# Antibody variants against the CRISPR-associated endoribonuclease Cas2

Target, Cas2 from the PVC group: MRRCYLVCYDIRDPKRLRRVHKVLKGYGEAWQLSVFFCVLQDIDRVRLQSELEEQMNLSEDQAVILDLGASEQEARKAATVIGHSLPEQYGGVVVV

Starting Fv, with heavy chain (HC) and light chain (LC) each numbered sequentially: VH: QVQLVESGGGVVQPGRSLRLSCAASGFTFSSYNMHWVRQTPDRGLEWVAIIFKNPEYKFYADSVKGRFTISRDNYKNTLYLQMNSLRAEDTAVYFCARVISGRGYDPYMAYWGQGTLVTVSS VL: DIQMTQSPSTLSASVGDRVTITCRASQSVGNALAWYQQKPGKAPKLLIYKASTLQTGVPSRFSGSGSGTEFTLTISGLQPDDFVTYYCLQTRGLDTFGQGTKVEIK

A model of the two together, with the target as the first chain:
Amino acid sequence: MRRCYLVCYDIRDPKRLRRVHKVLKGYGEAWQLSVFFCVLQDIDRVRLQSELEEQMNLSEDQAVILDLGASEQEARKAATVIGHSLPEQYGGVVVV
Amino acid sequence: QVQLVESGGGVVQPGRSLRLSCAASGFTFSSYNMHWVRQTPDRGLEWVAIIFKNPEYKFYADSVKGRFTISRDNYKNTLYLQMNSLRAEDTAVYFCARVISGRGYDPYMAYWGQGTLVTVSS
Amino acid sequence: DIQMTQSPSTLSASVGDRVTITCRASQSVGNALAWYQQKPGKAPKLLIYKASTLQTGVPSRFSGSGSGTEFTLTISGLQPDDFVTYYCLQTRGLDTFGQGTKVEIK
């Protein structure tokens, strides 16, 4: 069963930041420099968490994984975007 | 140096239960995700289950979900597979396997036991 | 739910031949693919992981290629010990093995 996640991180060291970013590139799409949208099976979410923990300094760094539910359409519709559009946000009905 | 030894296989009737054990040595057992894989001559290799080093995370093949339970005892360095409601199609050689690295994202099963035979027949 | 289709099921060859075995996935698995060798009565042996990375101690006559949905194991210069069975494994999501390829002496 696949679920949507928003992954946000704050990494204090530039070298670790680059490594964390590289991990996330394998799991989802960047909405911002340190914000990723991921659609994952349950096992892959656990794998992502394990990889992040390996790259982070757990006393200095932070990552938040927010569960957005099973519907990709509903998860994407939950985002209000101010400024230029998110990657791959095309062809939908815009309310506002 | 890495050694995995399965035990607990045997002949059982359909609907019965059996518990397999996998004794681990030569490595820090608690640091590794562990798998069960089974094999028959006609269906080949079939992945069965994984338990992560954080043992609250367990995942199963659809064919065994709800009937089999994977578990581990890190004090005894032993992996288990509790097999309930056994069916004829569960007849197989069962292997336990360890991944290459104890670091989080390594799904590749590199170290295997010798296997233990489970036969489910009337 | 990712299905792996391995071909051929059986392959006849001679010592010294170059052979290829193919696995196709029902959806993309990226590079999350491994190849295993299995001799009769023994546990599987990991040959290649991440589609193309050779496991420690595996002879260089074994190589892997591919990404996404199609993957190939190549054995260049078959040796007597290579006339055994080979399996692919995808590891994106829940693990799935291919159905195996038996390499037999011609």

All structures here were computed, and every binding outcome is a prediction from a modeled interface, not a measurement.

## The HC loops and LC CDR3 along the target helix

Against the target, the HC N54R and HC P107Y variant was predicted to perform better than the starting sequence. In CDR2, HC N54 had lacked a stable contact, whereas arginine formed a salt bridge with target E53. In CDR3, HC P107 had only grazed target R47, whereas tyrosine packed against R47 and E51. Either charge pairing or added packing could have helped, and the variant became the parent sequence.

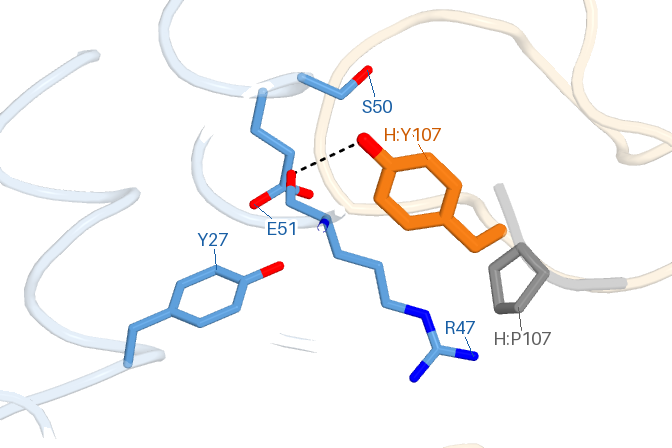
HC P107Y near target R47, S50 and E51, with the old side chain gray, the new one orange and target residues blue. Each close-up shows one of several predicted models, with close polar atoms joined by dashes; only those that persist from model to model count as bonds in the text.

Predicted binding strength for the HC F52W and HC Y107H variant seemed lower than for the parent sequence. Tryptophan retained phenylalanine's packing on target I43, V46 and R47 and added a hydrogen bond to S50. Histidine still lay against target R47 but traded packing on E51 for a hydrogen bond. The new polar contacts brought no net benefit, and the parent sequence was kept.

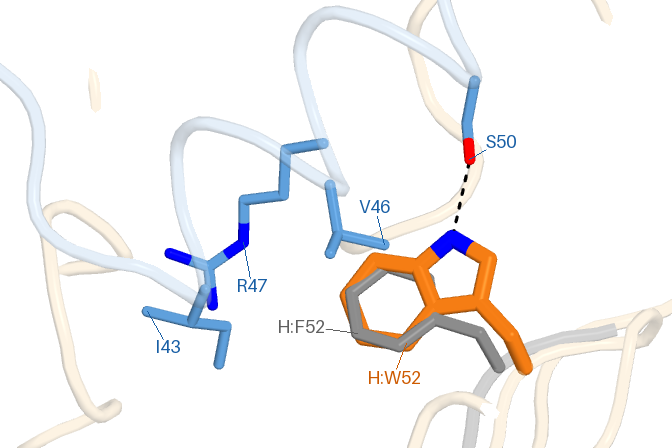
HC F52W beside target I43, V46, R47 and S50.

With HC R103E, HC Y107Q and LC G93Y, binding was expected to decrease sharply relative to the parent sequence. HC R103 had packed on target E54 and made a backbone hydrogen bond to it, while glutamate barely reached this acidic neighbor. HC Q107 kept only the packing on target R47. LC Y93 rested on target Q41, giving up glycine's backbone hydrogen bonds to D44 and R47. New bonds from LC T91 to target R47 and LC R92 to target D44 apparently could not compensate.

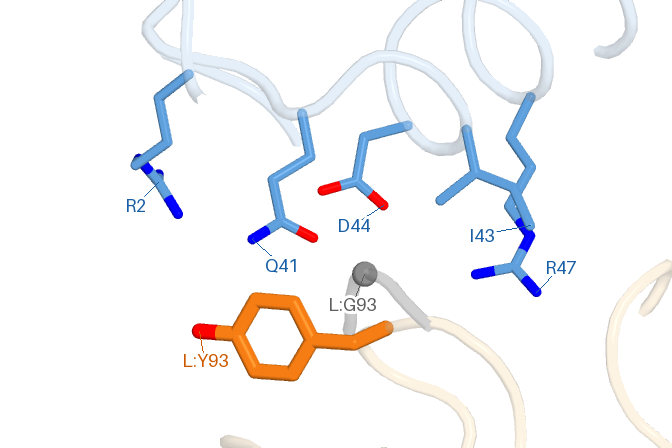
LC G93Y with target Q41, I43, D44 and R47.

The HC Y57Q, HC Y105F and LC L94I variant was predicted to perform worse than the parent sequence. HC Q57 still packed on target V46, but HC F105 lost the backbone hydrogen bond to target E51. LC I94 only brushed target Q41 and I43, where leucine had packed on I43, suggesting that shape mattered even between isomers. None was retained.

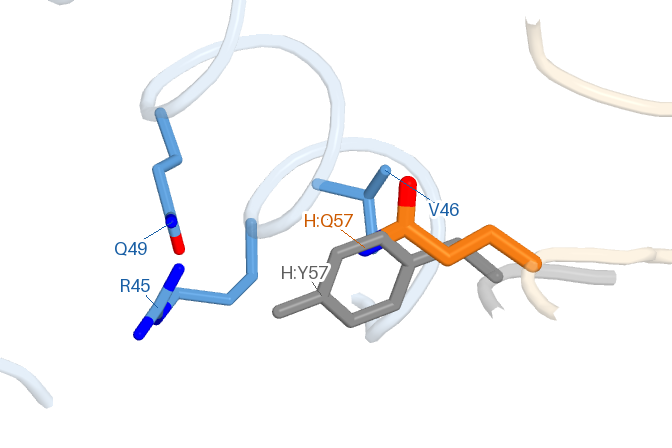
HC Y57Q near target R45, V46 and Q49.

## The acidic patch at target E51, E53 and E54

Modeled binding strength for the HC G104A, HC Y105R and HC Y108F variant seemed higher than for the parent sequence. Alanine preserved glycine's backbone hydrogen bond to target E54 and added packing on S50 and E51, plausibly by filling a small gap with its methyl group. HC R105 lost the backbone bond to target E51 and touched it only lightly, though its charge may have suited the patch. HC 108 had no persistent contact before or after. All three mutations entered the parent sequence, their separate contributions unresolved.

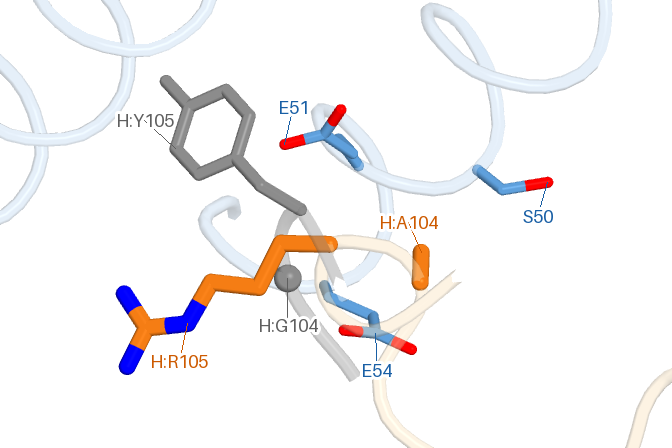
HC G104A and HC Y105R by target S50, E51 and E54, with the old binder laid onto the new pose.

Once HC R54K and HC R103K were introduced, binding was expected to stay level with the parent sequence. HC K54 maintained the salt bridge with target E53, and HC K103, like arginine, only skimmed target E54. The two basic residues appeared interchangeable here, and the arginines stayed.

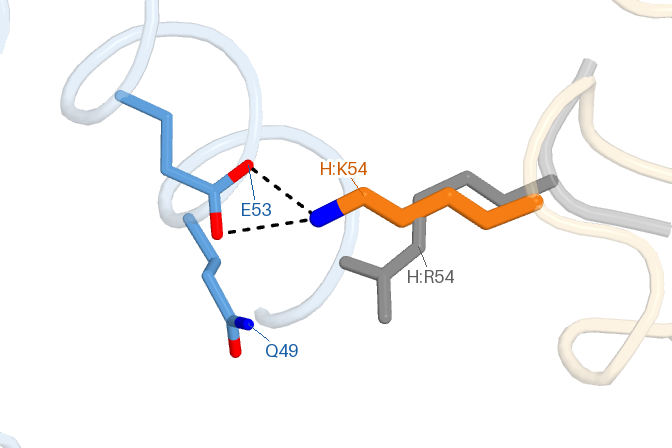
HC R54K with target Q49 and E53.

## The surface around target I43, V46 and R47

Against the target, the HC I50K and LC G93A variant performed worse than the parent sequence in the predictions. HC K50 packed on target I43, which isoleucine had hardly reached, but brought a positive charge close to target R47. LC A93 lost the backbone bonds to target D44 and R47 and merely grazed Q41.

The pose shifted, breaking the salt bridges from LC D95 to target R47 and HC K53 to target E54. Contacts gained by HC Y57, A104 and R105, with target Q49, E54 and E51 respectively, did not offset the changes. Charge repulsion and a disturbed LC loop were both plausible causes.

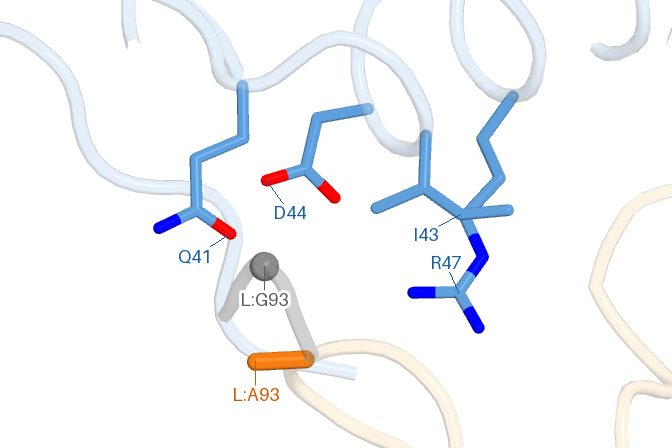
LC G93A near target Q41, I43, D44 and R47.

Predicted binding strength for the HC Y57H and HC G102P variant seemed level with the parent sequence. Histidine packed on target V46 as tyrosine had, and proline, like glycine, made only marginal contact with target E54. A smaller ring and a stiffer backbone appeared to be tolerated together, but neither was adopted.

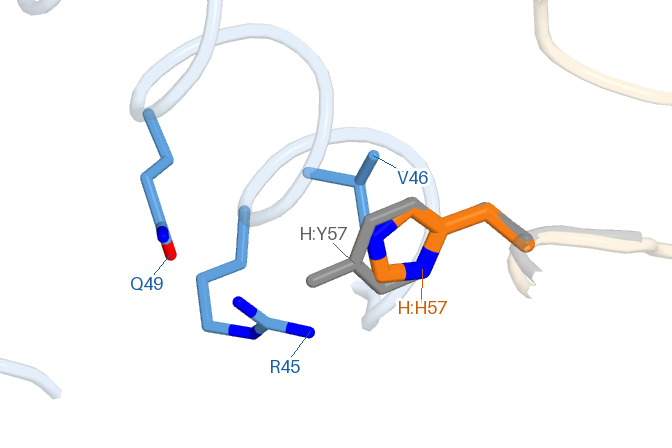
HC Y57H beside target R45, V46 and Q49.

With HC F52D and HC F59T, binding was expected to fall far below that of the parent sequence. The variant could not be placed reliably on the target. HC F52 had covered target I43, V46 and R47, and HC F59 had covered D42, I43 and V46. Small polar side chains probably could not replace these rings over the hydrophobic I43 and V46.

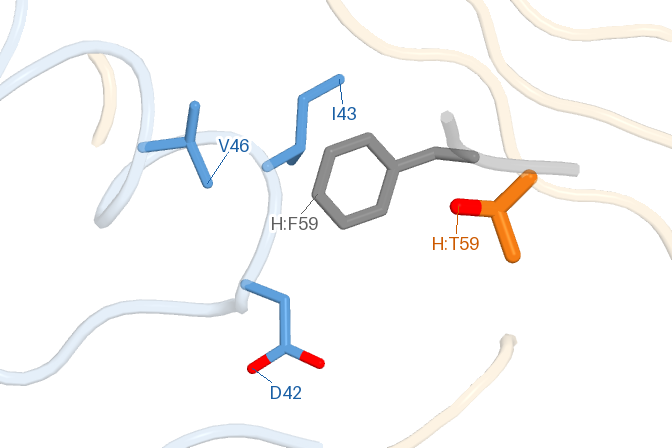
HC F59T with target D42, I43 and V46.

The HC F59V and HC G102R variant was predicted to perform far worse than the parent sequence, and its binding pose was uncertain. Valine kept HC 59 hydrophobic but presumably lacked the reach to span target D42, I43 and V46. Arginine also added bulk where HC G102 had barely met target E54, so either mutation could have been responsible.

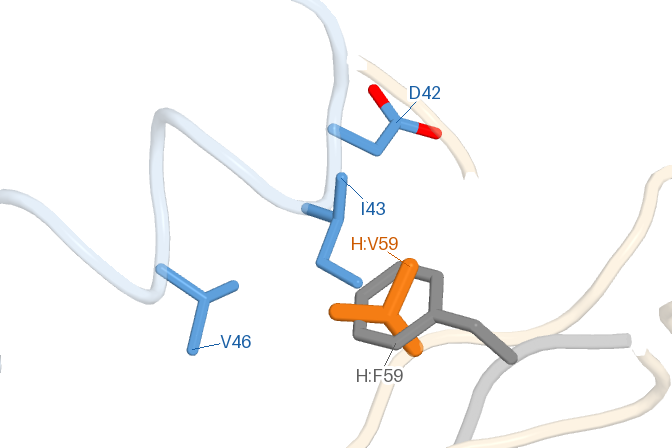
HC F59V near target D42, I43 and V46.

Computed binding strength for the HC F59A and HC A104I variant seemed much lower than for the parent sequence. No dependable pose emerged. Alanine removed the ring that had lain on target D42, I43 and V46. Isoleucine put a branched side chain where HC A104 had sat against target S50 and E51 with its backbone bonded to E54, and may have crowded the helix.

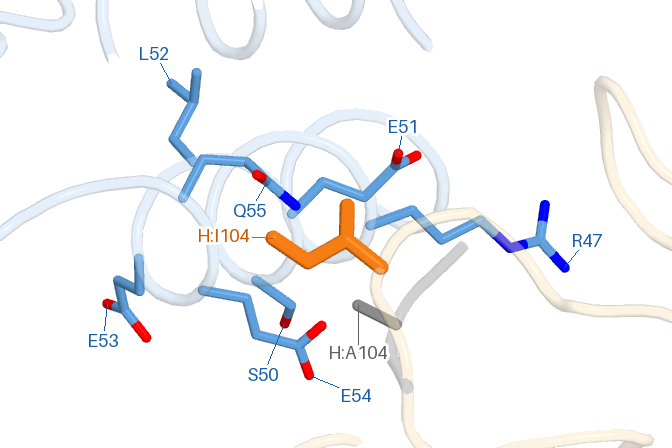
HC A104I by target S50, E51 and E54, with the variant laid onto the earlier design's pose.

## The CDR3 loops, from target Q41 to E54

Once HC A104K and LC G93R were introduced, binding was expected to drop steeply relative to the parent sequence. The model settled on no convincing pose. Long, basic side chains had replaced small residues whose backbones bonded to the target, HC A104 to E54 and LC G93 to D44 and R47. Although lysine matched the nearby target glutamates in charge, it may not have fitted.

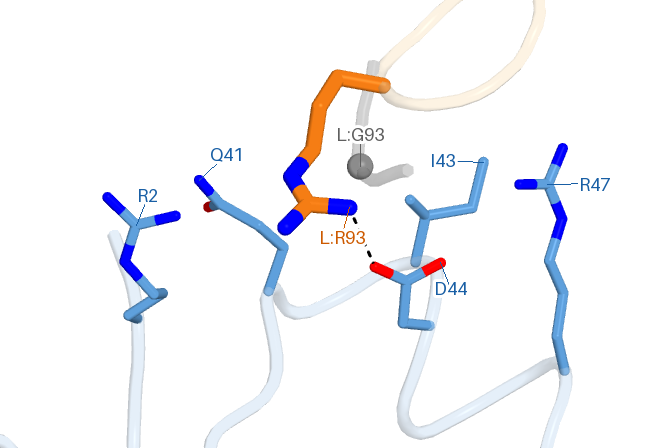
LC G93R with target R2, Q41, D44 and R47.

Against the target, the HC R105S and LC G93R variant was predicted to perform far worse than the parent sequence. HC S105 touched target E51 as faintly as arginine had. LC R93 lost the backbone bonds to target D44 and R47, packed on Q41 and approached the like-charged R2. The LC D95 salt bridge to target R47 also broke, although HC Y107 gained packing there. These contacts pointed mainly to the LC mutation, without isolating it.

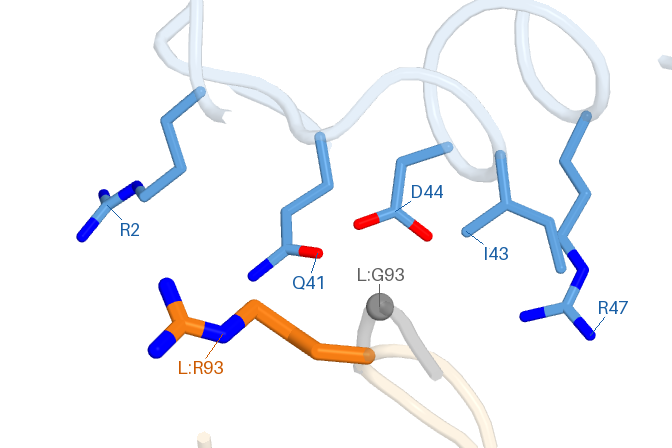
LC G93R near target R2, Q41, D44 and R47.

Modeled binding strength for the HC R54K, HC R105H and HC Y107Q variant seemed level with the parent sequence. Lysine again paired with target E53, and histidine packed on target E51 more closely than arginine had. HC Q107 made no lasting contact, but tyrosine had only grazed target R47 and E51 in this parent sequence. HC K53 lost its salt bridge to target E54. Gains and losses may have balanced, and nothing was carried forward.

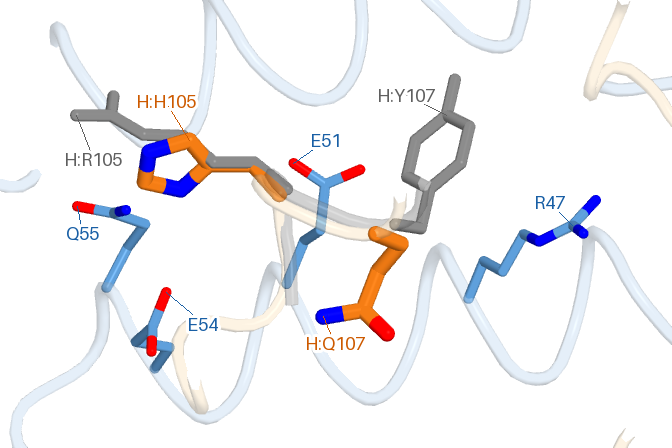
HC R105H and HC Y107Q with target R47, E51 and E54.

With LC G93N and LC D95A, binding was expected to stay level with the parent sequence. Asparagine replaced the backbone bonds to target D44 and R47 with light contact on Q41, I43 and R47, and alanine removed the salt bridge to R47. HC K53 also lost its pairing with target E54. However, HC R103 and R105 formed salt bridges with target E54 and E51 respectively, and HC Y57 hydrogen-bonded to target Q49. These gains may have compensated, so the LC bonds were not indispensable. The parent sequence remained unchanged.

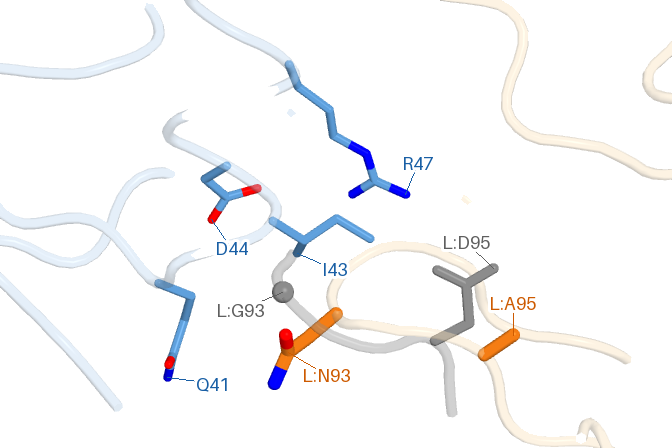
LC G93N and LC D95A beside target Q41, I43, D44 and R47.

## Around target Q41, D42 and I43

The LC G93Q and LC L94Y variant was predicted to perform far worse than the parent sequence. Glutamine packed on and hydrogen-bonded to target Q41 in place of the backbone bonds to D44 and R47. Tyrosine kept leucine's packing on target I43 and extended it to Q41. The salt bridges from LC D95 to target R47 and HC K53 to target E54 disappeared, while HC Y107 gained packing on R47. Contact with target Q41 again appeared a poor exchange.

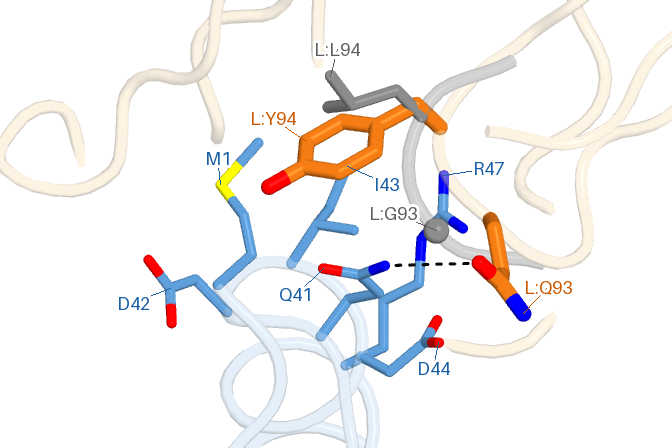
LC G93Q and LC L94Y near target Q41, I43, D44 and R47.

Predicted binding strength for the HC I50L, HC Y57R and HC F59Y variant seemed lower than for the parent sequence. Leucine made closer contact with target I43. Arginine still packed on target V46 but sat near the positive R45. HC Y59 added a hydrogen bond to target D42 and kept its packing on D42 and I43, but left V46.

Packing on target R47 passed from HC F52 to HC Y107, and HC K53 and R54 lost their salt bridges to target E54 and E53. Repulsion or the added hydroxyl may have unseated CDR2, and the variant was not kept.

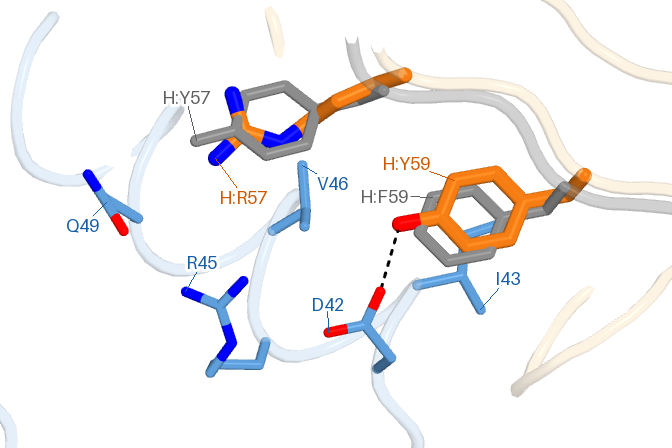
HC F59Y and HC Y57R with target D42, I43, R45 and V46.

## What Cas2 asks of a binder

The best design carried HC N54R, G104A, Y105R, P107Y and Y108F with an unchanged LC. It was predicted to bind far better than the starting sequence, with moderate confidence in the modeled interface.

Its sequence: VH: QVQLVESGGGVVQPGRSLRLSCAASGFTFSSYNMHWVRQTPDRGLEWVAIIFKRPEYKFYADSVKGRFTISRDNYKNTLYLQMNSLRAEDTAVYFCARVISGRARDYFMAYWGQGTLVTVSS VL: DIQMTQSPSTLSASVGDRVTITCRASQSVGNALAWYQQKPGKAPKLLIYKASTLQTGVPSRFSGSGSGTEFTLTISGLQPDDFVTYYCLQTRGLDTFGQGTKVEIK

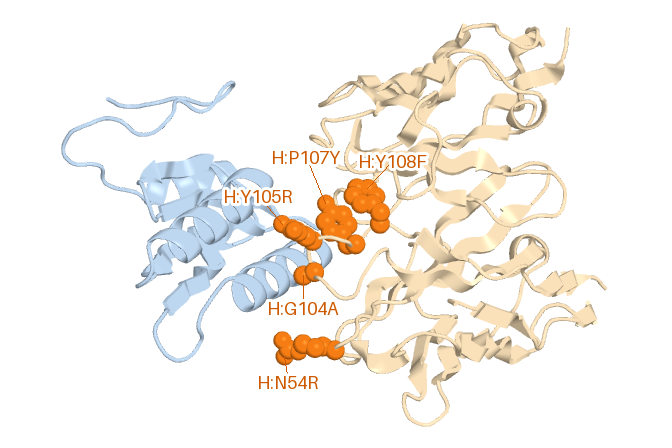
The whole final complex, with the target pale blue, the binder pale orange and side chains that differ from the start as orange spheres.

Because mutations were always combined, preferences at single positions remained inferences. The predictions favored hydrophobic cover over target I43 and V46, supplied by phenylalanines at HC 52 and 59, leucine at LC 94 and a tyrosine or histidine ring at HC 57. At the acidic end of the helix, they favored arginine or lysine at HC 54 opposite target E53, with HC K53 facing E54 and a small alanine at HC 104 against S50 and E51. HC 105 and 107 appeared more permissive.

Target R47 was held by the backbones of LC T91 and G93 and the carboxylate of LC D95. Glycine was the safest choice at LC 93, where only asparagine, combined with LC D95A, matched it. The predictions disfavored variants that shrank HC F59, put bulky residues at HC 104, made HC 103 acidic, or brought positive charge near target R2, R45 or R47.